The target is endoribonuclease YbeY from candidate phyla bacteria.

Target sequence: MVAVNNLSGLTVDKALIKKIAEVVLKSEKKISQDISIVLVDANKMKDLNQRYRRKNRLTDVLTFPELDIVVCPQAVKNNAKAAKATFKAELARVVIHGILHFLDYDHEAGEKEAEKMRAKEDRYFRNIVFNNK

Starting minibinder sequence: DPELDEFIDEIVDRFAPLLGITEEAFLRRLRRRLRRLRTKEAIAGEVLYALNFRMVLLGIYSEEKRRRFRRGLEEFVRSR

This is the structural model for those sequences.
Amino acid sequence: MVAVNNLSGLTVDKALIKKIAEVVLKSEKKISQDISIVLVDANKMKDLNQRYRRKNRLTDVLTFPELDIVVCPQAVKNNAKAAKATFKAELARVVIHGILHFLDYDHEAGEKEAEKMRAKEDRYFRNIVFNNK
Amino acid sequence: DPELDEFIDEIVDRFAPLLGITEEAFLRRLRRRLRRLRTKEAIAGEVLYALNFRMVLLGIYSEEKRRRFRRGLEEFVRSR
């Protein structure tokens, strides 16, 4: 079950986010997994990053294992602009990243494991952007 | 462990509503996480962490609420 809750104050396509998450969950054979994705504004994300990561700055996504994947649409917009990508494409990348880390949080053991995670993220990104818009 | 399962239900049912935390999907995930823990102390620590996090996320957090919640949680655990 994928729940999407938009607390950010920005209009965001929640159905797209849910679809992306369900595609990744199905391919990972975790479709029955309960996932919560919460969209927050920039002030909230900065507050969360400071409280739980000790970083006094904005970020686009934070993953809290078995709790929530927290996404900041404003930060996604900023990063999309900087990367010269659409908001939709950057949002997809962030959601894929969040889901994969939520499912396999303890896999980060070294450079080779990080490379495997990035390769999987790239594969889902290409499939979703190419096949599902 | 039936005793820990009962403790989980009691602690979540008592504190989540008092803090304004009512979303069933969140509480279901929290209970699942708590069932993997082996002691009342570990369960209480995780409840403290998860509900404070949820209050911050929902914008209903305050330092006063955090202090009262922690104190109430400690008393609850001590009485069990």
């Amino acid at each position: 079950m994928v729940a999407v809750n938009n607390l950010s104050g920005l209009t965001v396509d929640k159905a797209l986010i849910k679809k992306i998450a369900e595609v990744v969950l199905k391919s990972e054979k975790k479709i029955s997994q309960d996932i919560s994705i919460v969209l927050v504004d920039a002030n909230k994300m900065k507050d969360l990053n400071q409280r739980y990561r000790r970083k006094n700055r904005l970020t686009d996504v934070l993953t809290f294992p078995e709790l929530d994947i927290v996404v900041c649409p404003q930060a996604v917009k900023n990063n999309a602009k900087a990367a010269k990508a659409t908001f939709k494409a950057e949002l997809a990348r962030v959601v894929i990243h969040g889901i994969l880390h939520f499912l396999d949080y303890d896999h980060e053991a070294g450079e080779k494991e990080a490379e495997k995670m990035r390769a999987k993220e790239d594969r889902y990104f290409r499939n979703i952007v190419f096949n599902n818009k | 462990d039936p005793e820990l399962d009962e403790f989980i239900d009691e602690i979540v049912d008592r504190f989540a509503p008092l803090l304004g935390i009512t979303e069933e999907a969140f509480l279901r995930r929290l209970r699942r996480r708590l069932r993997r823990l082996r002691t009342k102390e570990a369960i209480a620590g995780e409840v403290l962490y998860a509900l404070n996090f949820r209050m911050v996320l929902l914008g209903i957090y305050s330092e006063e609420k955090r202090r009262r919640f922690r104190r109430g949680l400690e008393e609850f655990v001590r009485s069990r």

All structures and mutation effects described here are computed predictions, not experimental measurements.

## Candidate 1

The model suggests that mutating the binder from R to M at position 36 and L to F at position 57 leaves affinity far lower than before. In the starting design, R36 forms a salt bridge with target E66, and L57 rests against target V38, D68 and V70. The mutant cannot be placed reliably, so a lost charge pair and an oversized ring are only possible causes. The starting design remains the reference, the best design so far.

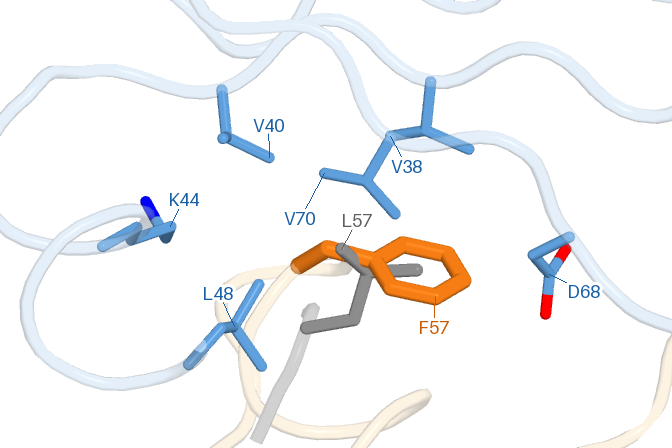
L to F at position 57 near target V38, D68 and V70, with the old side chain gray, the new one orange and target residues blue. Throughout, dashed lines are the polar contacts of just the one model drawn; only those that persist from model to model count as bonds in the text.

## Candidate 2

Swapped into the reference, Y to F at position 49 boosts predicted binding. The tyrosine, on the binder's third helix, lies against target Y52 and L67, whereas phenylalanine meets Y52 and F64. Dropping the hydroxyl probably suits this aromatic patch. Binder R29 also gains contact with target E66, including a hydrogen bond to its backbone. This candidate becomes the reference.

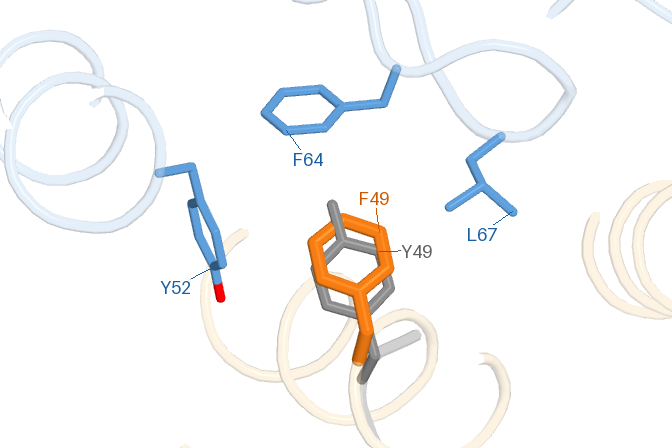
Y to F at position 49, with target Y52, F64 and L67.

## Candidate 3

The sequence containing F to Y at position 26 and G to P at position 59 is predicted to bind more loosely. Either ring at 26 contacts target L67, while loop residue 59 only grazes the target. Binder R29 loses its salt bridge to target D68, and binder F53 parts from target L67. Proline may strain the loop, but either mutation could be responsible. Neither is kept.

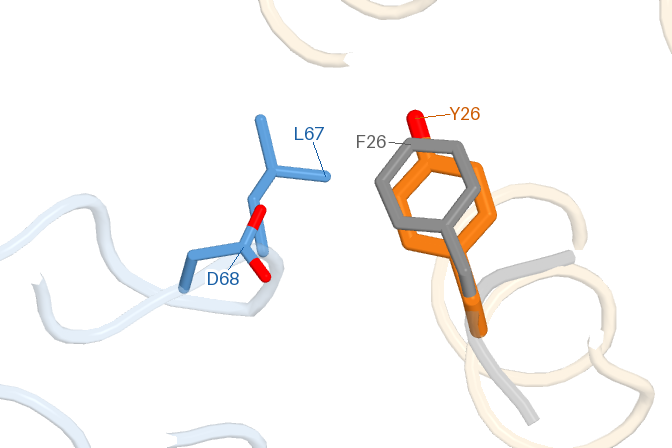
F to Y at position 26, with target L67 and D68.

## Candidate 4

For L to V at position 30 with R to Y at position 33, the forecast is little change in affinity. Both sit on the second helix, where residue 30 only brushes the target. Tyrosine keeps the arginine's contact with target E66 but gives up L67 and a hydrogen bond to the P65 backbone. The contacts do not explain why these losses cost so little. The reference stands.

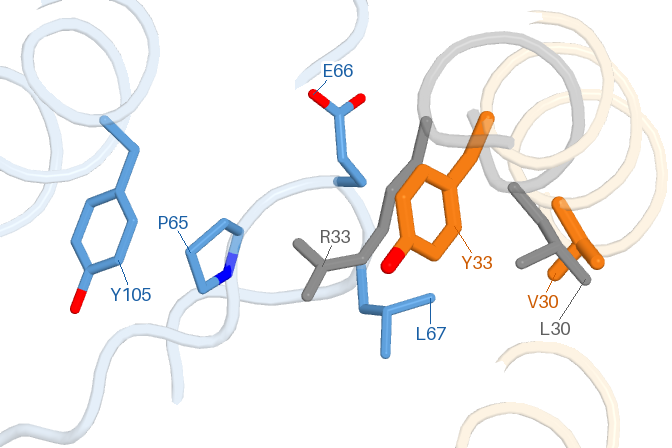
R to Y at position 33 and L to V at position 30, with target P65, E66 and L67.

## Candidate 5

According to the model, F to L at position 26 and R to E at position 54 leave affinity much lower, and both are dropped. In the reference, F26 touches target L67 and R54 pairs with target D68; the mutant has no dependable bound structure. Glutamate facing aspartate could turn attraction into repulsion, though the smaller residue at 26 may also matter.

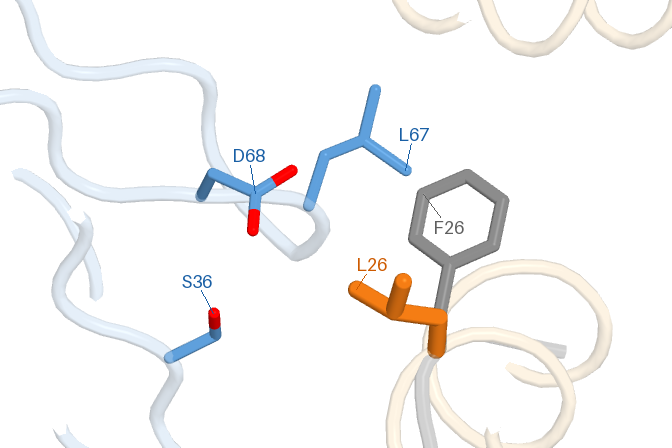
F to L at position 26, overlaid on the reference pose beside target S36, L67 and D68.

## Candidate 6

Introduced into the reference, F to V at position 26 and L to E at position 57 severely impair predicted binding. No trustworthy complex emerges. Valine may be too short to reach target L67, and glutamate would bring a negative charge to target V38, V70 and the acidic D68. The reference is unchanged.

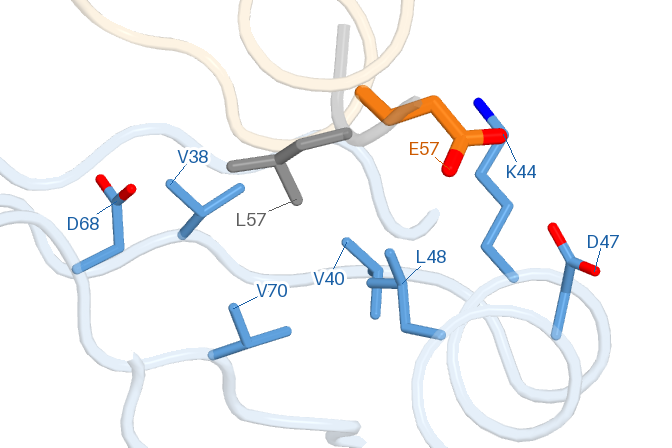
L to E at position 57, with target V38, D68 and V70.

## Candidate 7

The sequence carrying R to L at position 32 is expected to bind less tightly and is set aside. Arginine leans on target E66, while leucine finds no lasting partner. A long, positive side chain seems better suited to this acidic loop than a hydrophobic one.

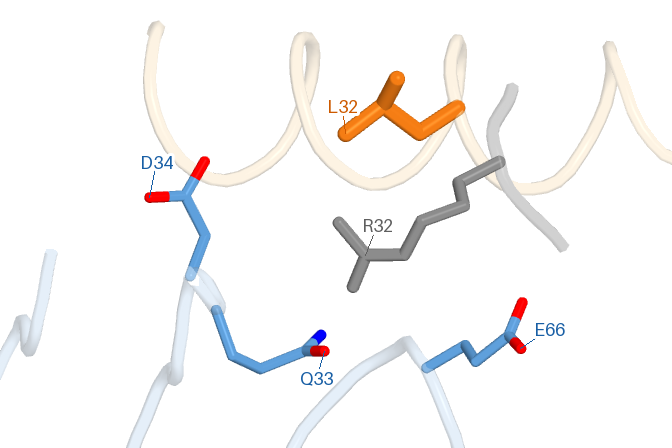
R to L at position 32, with target Q33, D34 and E66.

## Candidate 8

R to H at position 54 is flagged as a predicted affinity loss. Histidine, shorter and mostly uncharged, gives up the salt bridge to target D68 and makes no stable contact in its place. Among other shifts, binder F26 leaves target L67 and binder R28 loses its pairing with target D34, suggesting that R54 helps seat the wider interface. The arginine stays.

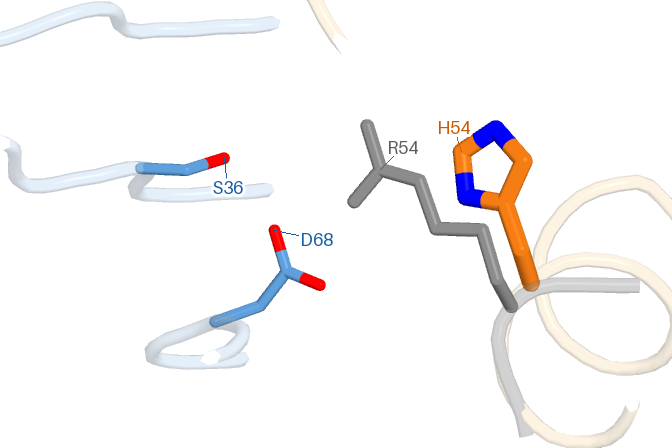
R to H at position 54, with target S36 and D68.

## Candidate 9

The model puts affinity far lower with R to H at position 36 and R to E at position 54. Reference R36 forms salt bridges with target E66 and D106, and R54 with target D68. The mutant's placement is uncertain, but removing positive charge and adding negative charge opposite these acids is a plausible cause. Neither mutation is carried forward.

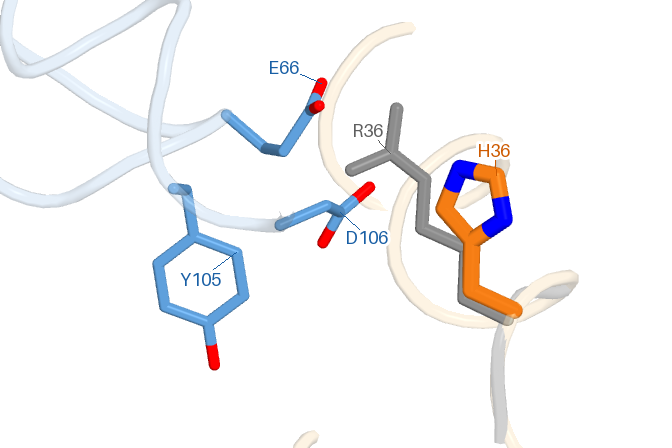
R to H at position 36, overlaid on the reference pose beside target E66, Y105 and D106.

## Candidate 10

Placed in the reference, F to W at position 26 and R to K at position 32 strengthen predicted binding. Tryptophan preserves the contact with target L67 and adds a hydrogen bond to D68, which a phenylalanine ring cannot donate. Lysine only skims target E66 but keeps the positive charge.

Binder R33 and A50 now reach target F64, and binder F53 shifts from target L67 and D68 to V70, while binder R29 loses its bridge to D68. The new hydrogen bond may help, although neither mutation is tested alone. Both enter the reference.

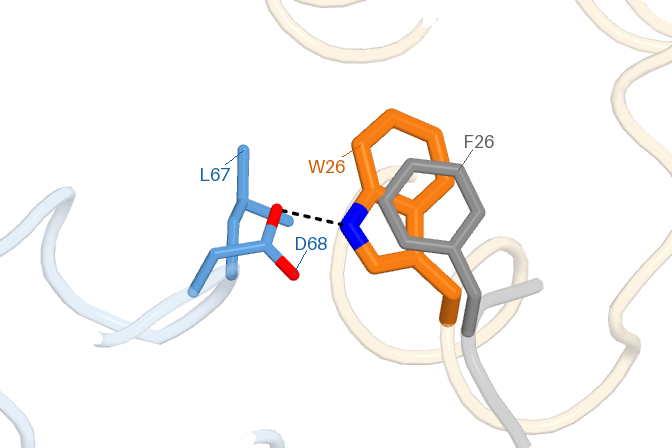
F to W at position 26, with target L67 and D68.

## Candidate 11

The sequence with L to A at position 48 and V to T at position 56 is predicted to bind more tightly. Binder residue 48 has no consistent target contact in either form. At 56, threonine retains valine's backbone hydrogen bond to target K44 and its packing with target L48, and trades target R51 for packing and a hydrogen bond with Y52.

Binder N52 also engages target Y52, while target R51 loses binder Y61 and ends up near the like-charged binder R66. A hydroxyl on a valine-sized side chain plausibly suits this spot, but the alanine may contribute indirectly. This is the new reference.

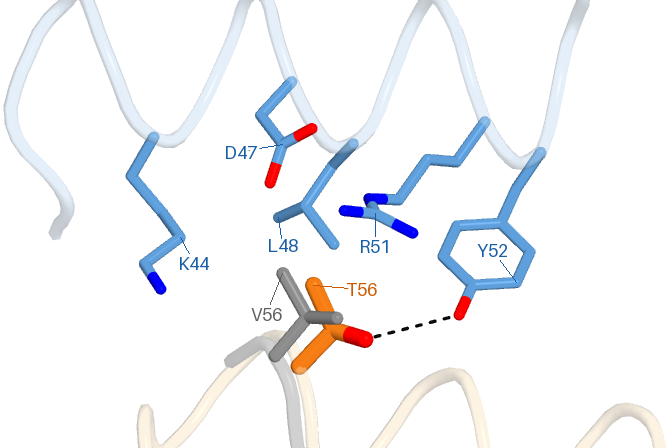
V to T at position 56, with target K44, L48, R51 and Y52.

## Candidate 12

N to T at position 52 with F to Y at position 53 registers as a large predicted affinity loss and is discarded. Threonine loses the asparagine's backbone hydrogen bond and close packing with target Y52. Tyrosine at 53 hydrogen bonds to target D68 but leaves V70, and binder R33 and A50 lose target F64. The new polar contacts apparently do not repay the disturbed packing.

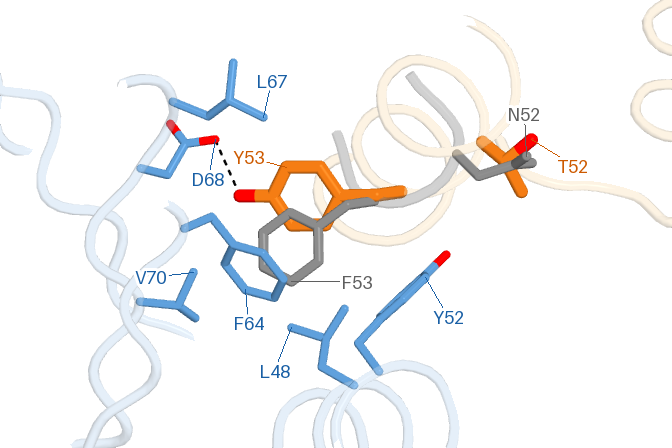
F to Y at position 53 and N to T at position 52, with target Y52, F64, D68 and V70.

## Candidate 13

The model suggests that F to Y at position 53 alone leaves affinity lower than before. The ring again gains target D68 at the expense of V70, and the same contacts with target F64 disappear. The drop is smaller than in candidate 12, which implies that the mutation at 52 adds its own penalty there. The reference keeps F53.

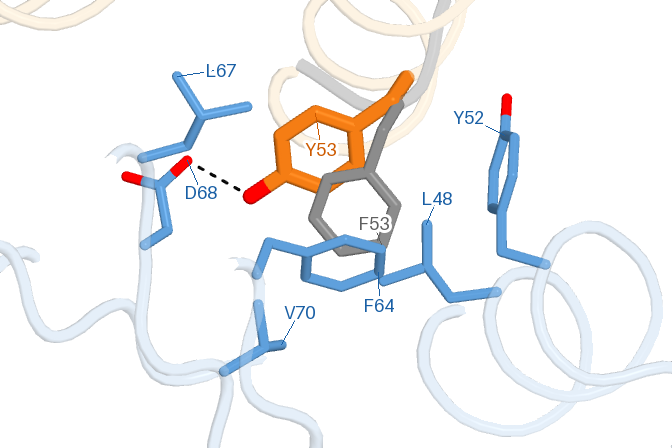
F to Y at position 53, with target L48, Y52, F64, D68 and V70.

## Candidate 14

Swapped in together, R to D at position 33 and T to H at position 56 sharply weaken predicted binding. Aspartate keeps only target L67, losing the arginine's packing with F64, hydrogen bond to the P65 backbone and salt bridge with E66. Histidine preserves the hydrogen bonds at 56 but exchanges target L48 for R51. Repulsion from target E66 and extra bulk at 56 could both contribute. The reference holds.

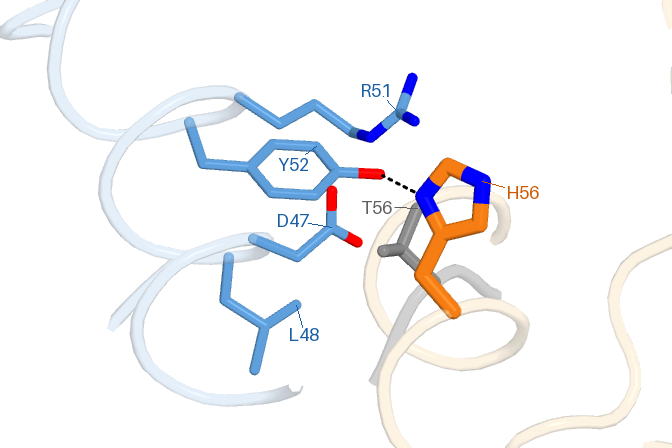
T to H at position 56, with target L48, R51 and Y52.

## Candidate 15

The sequence containing F to H at position 53 and R to K at position 66 is expected to bind far more loosely and is not kept. Histidine hydrogen bonds to target D68 but loses target L48 and V70. Lysine, on the fourth helix, no longer sits close to target R51. As with tyrosine, a more polar ring at 53 seems a poor trade, though its effect is not isolated here.

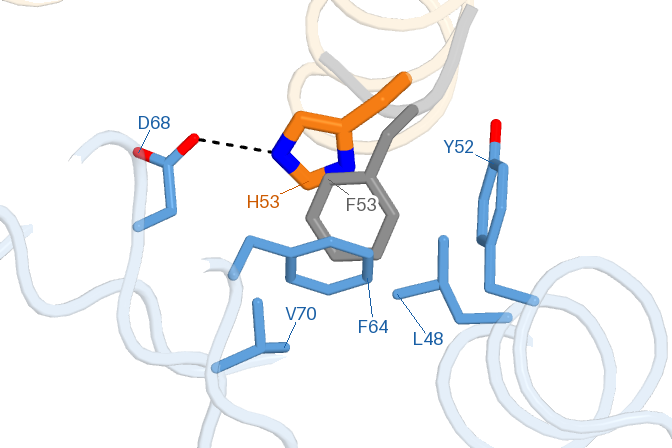
F to H at position 53, with target L48, Y52, F64, D68 and V70.

## Candidate 16

For L to K at position 57, the prediction is a large affinity loss. Leucine nestles against target V38, D68 and V70, whereas the lysine variant yields no reliable complex. Burying a charge beside the two valines is probably costly, even with an aspartate nearby. L57 stays.

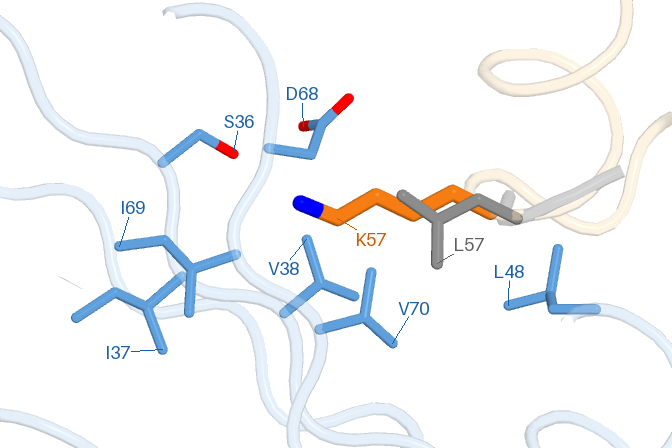
L to K at position 57, overlaid on the reference pose beside target V38, D68 and V70.

## The resulting design

The best design is candidate 11, with a confidently modelled interface and far better predicted binding than the start. It carries F to W at position 26, R to K at 32, L to A at 48, Y to F at 49 and V to T at 56.

Final sequence: DPELDEFIDEIVDRFAPLLGITEEAWLRRLRKRLRRLRTKEAIAGEVAFALNFRMTLLGIYSEEKRRRFRRGLEEFVRSR

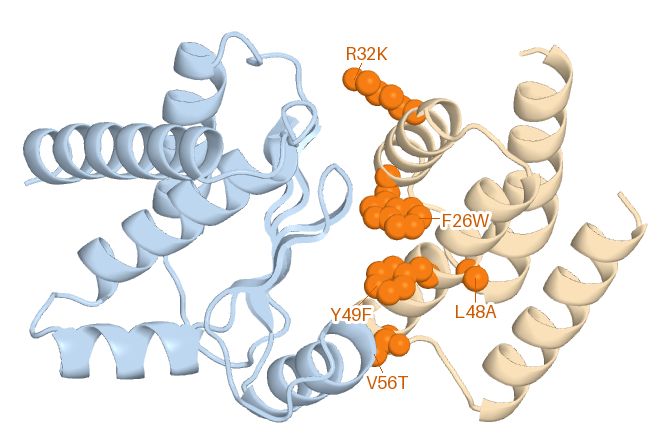
The final complex, with the target pale blue, the binder pale orange and side chains that differ from the start as orange spheres.

The predictions favor a nonpolar center on the binder's third helix, where F49, F53 and L57 cover target V38, L48, Y52, F64 and V70. Around it, they favor residues that combine packing with hydrogen bonds: W26 against target L67 and D68, and N52 and T56 against target Y52. Support for these three comes from paired mutations.

The target's acids appear to want positive partners, with binder R54 facing D68, binder R28 facing D34, and binder positions 32, 33 and 36 near E66, although tyrosine is tolerated at 33 alongside valine at 30. The predictions argue against acidic residues at 33 or 54, histidine at 54, leucine at 32, polar rings at 53, and charge or possibly extra bulk at 57. An added hydrogen bond seems worthwhile only when the hydrophobic packing survives.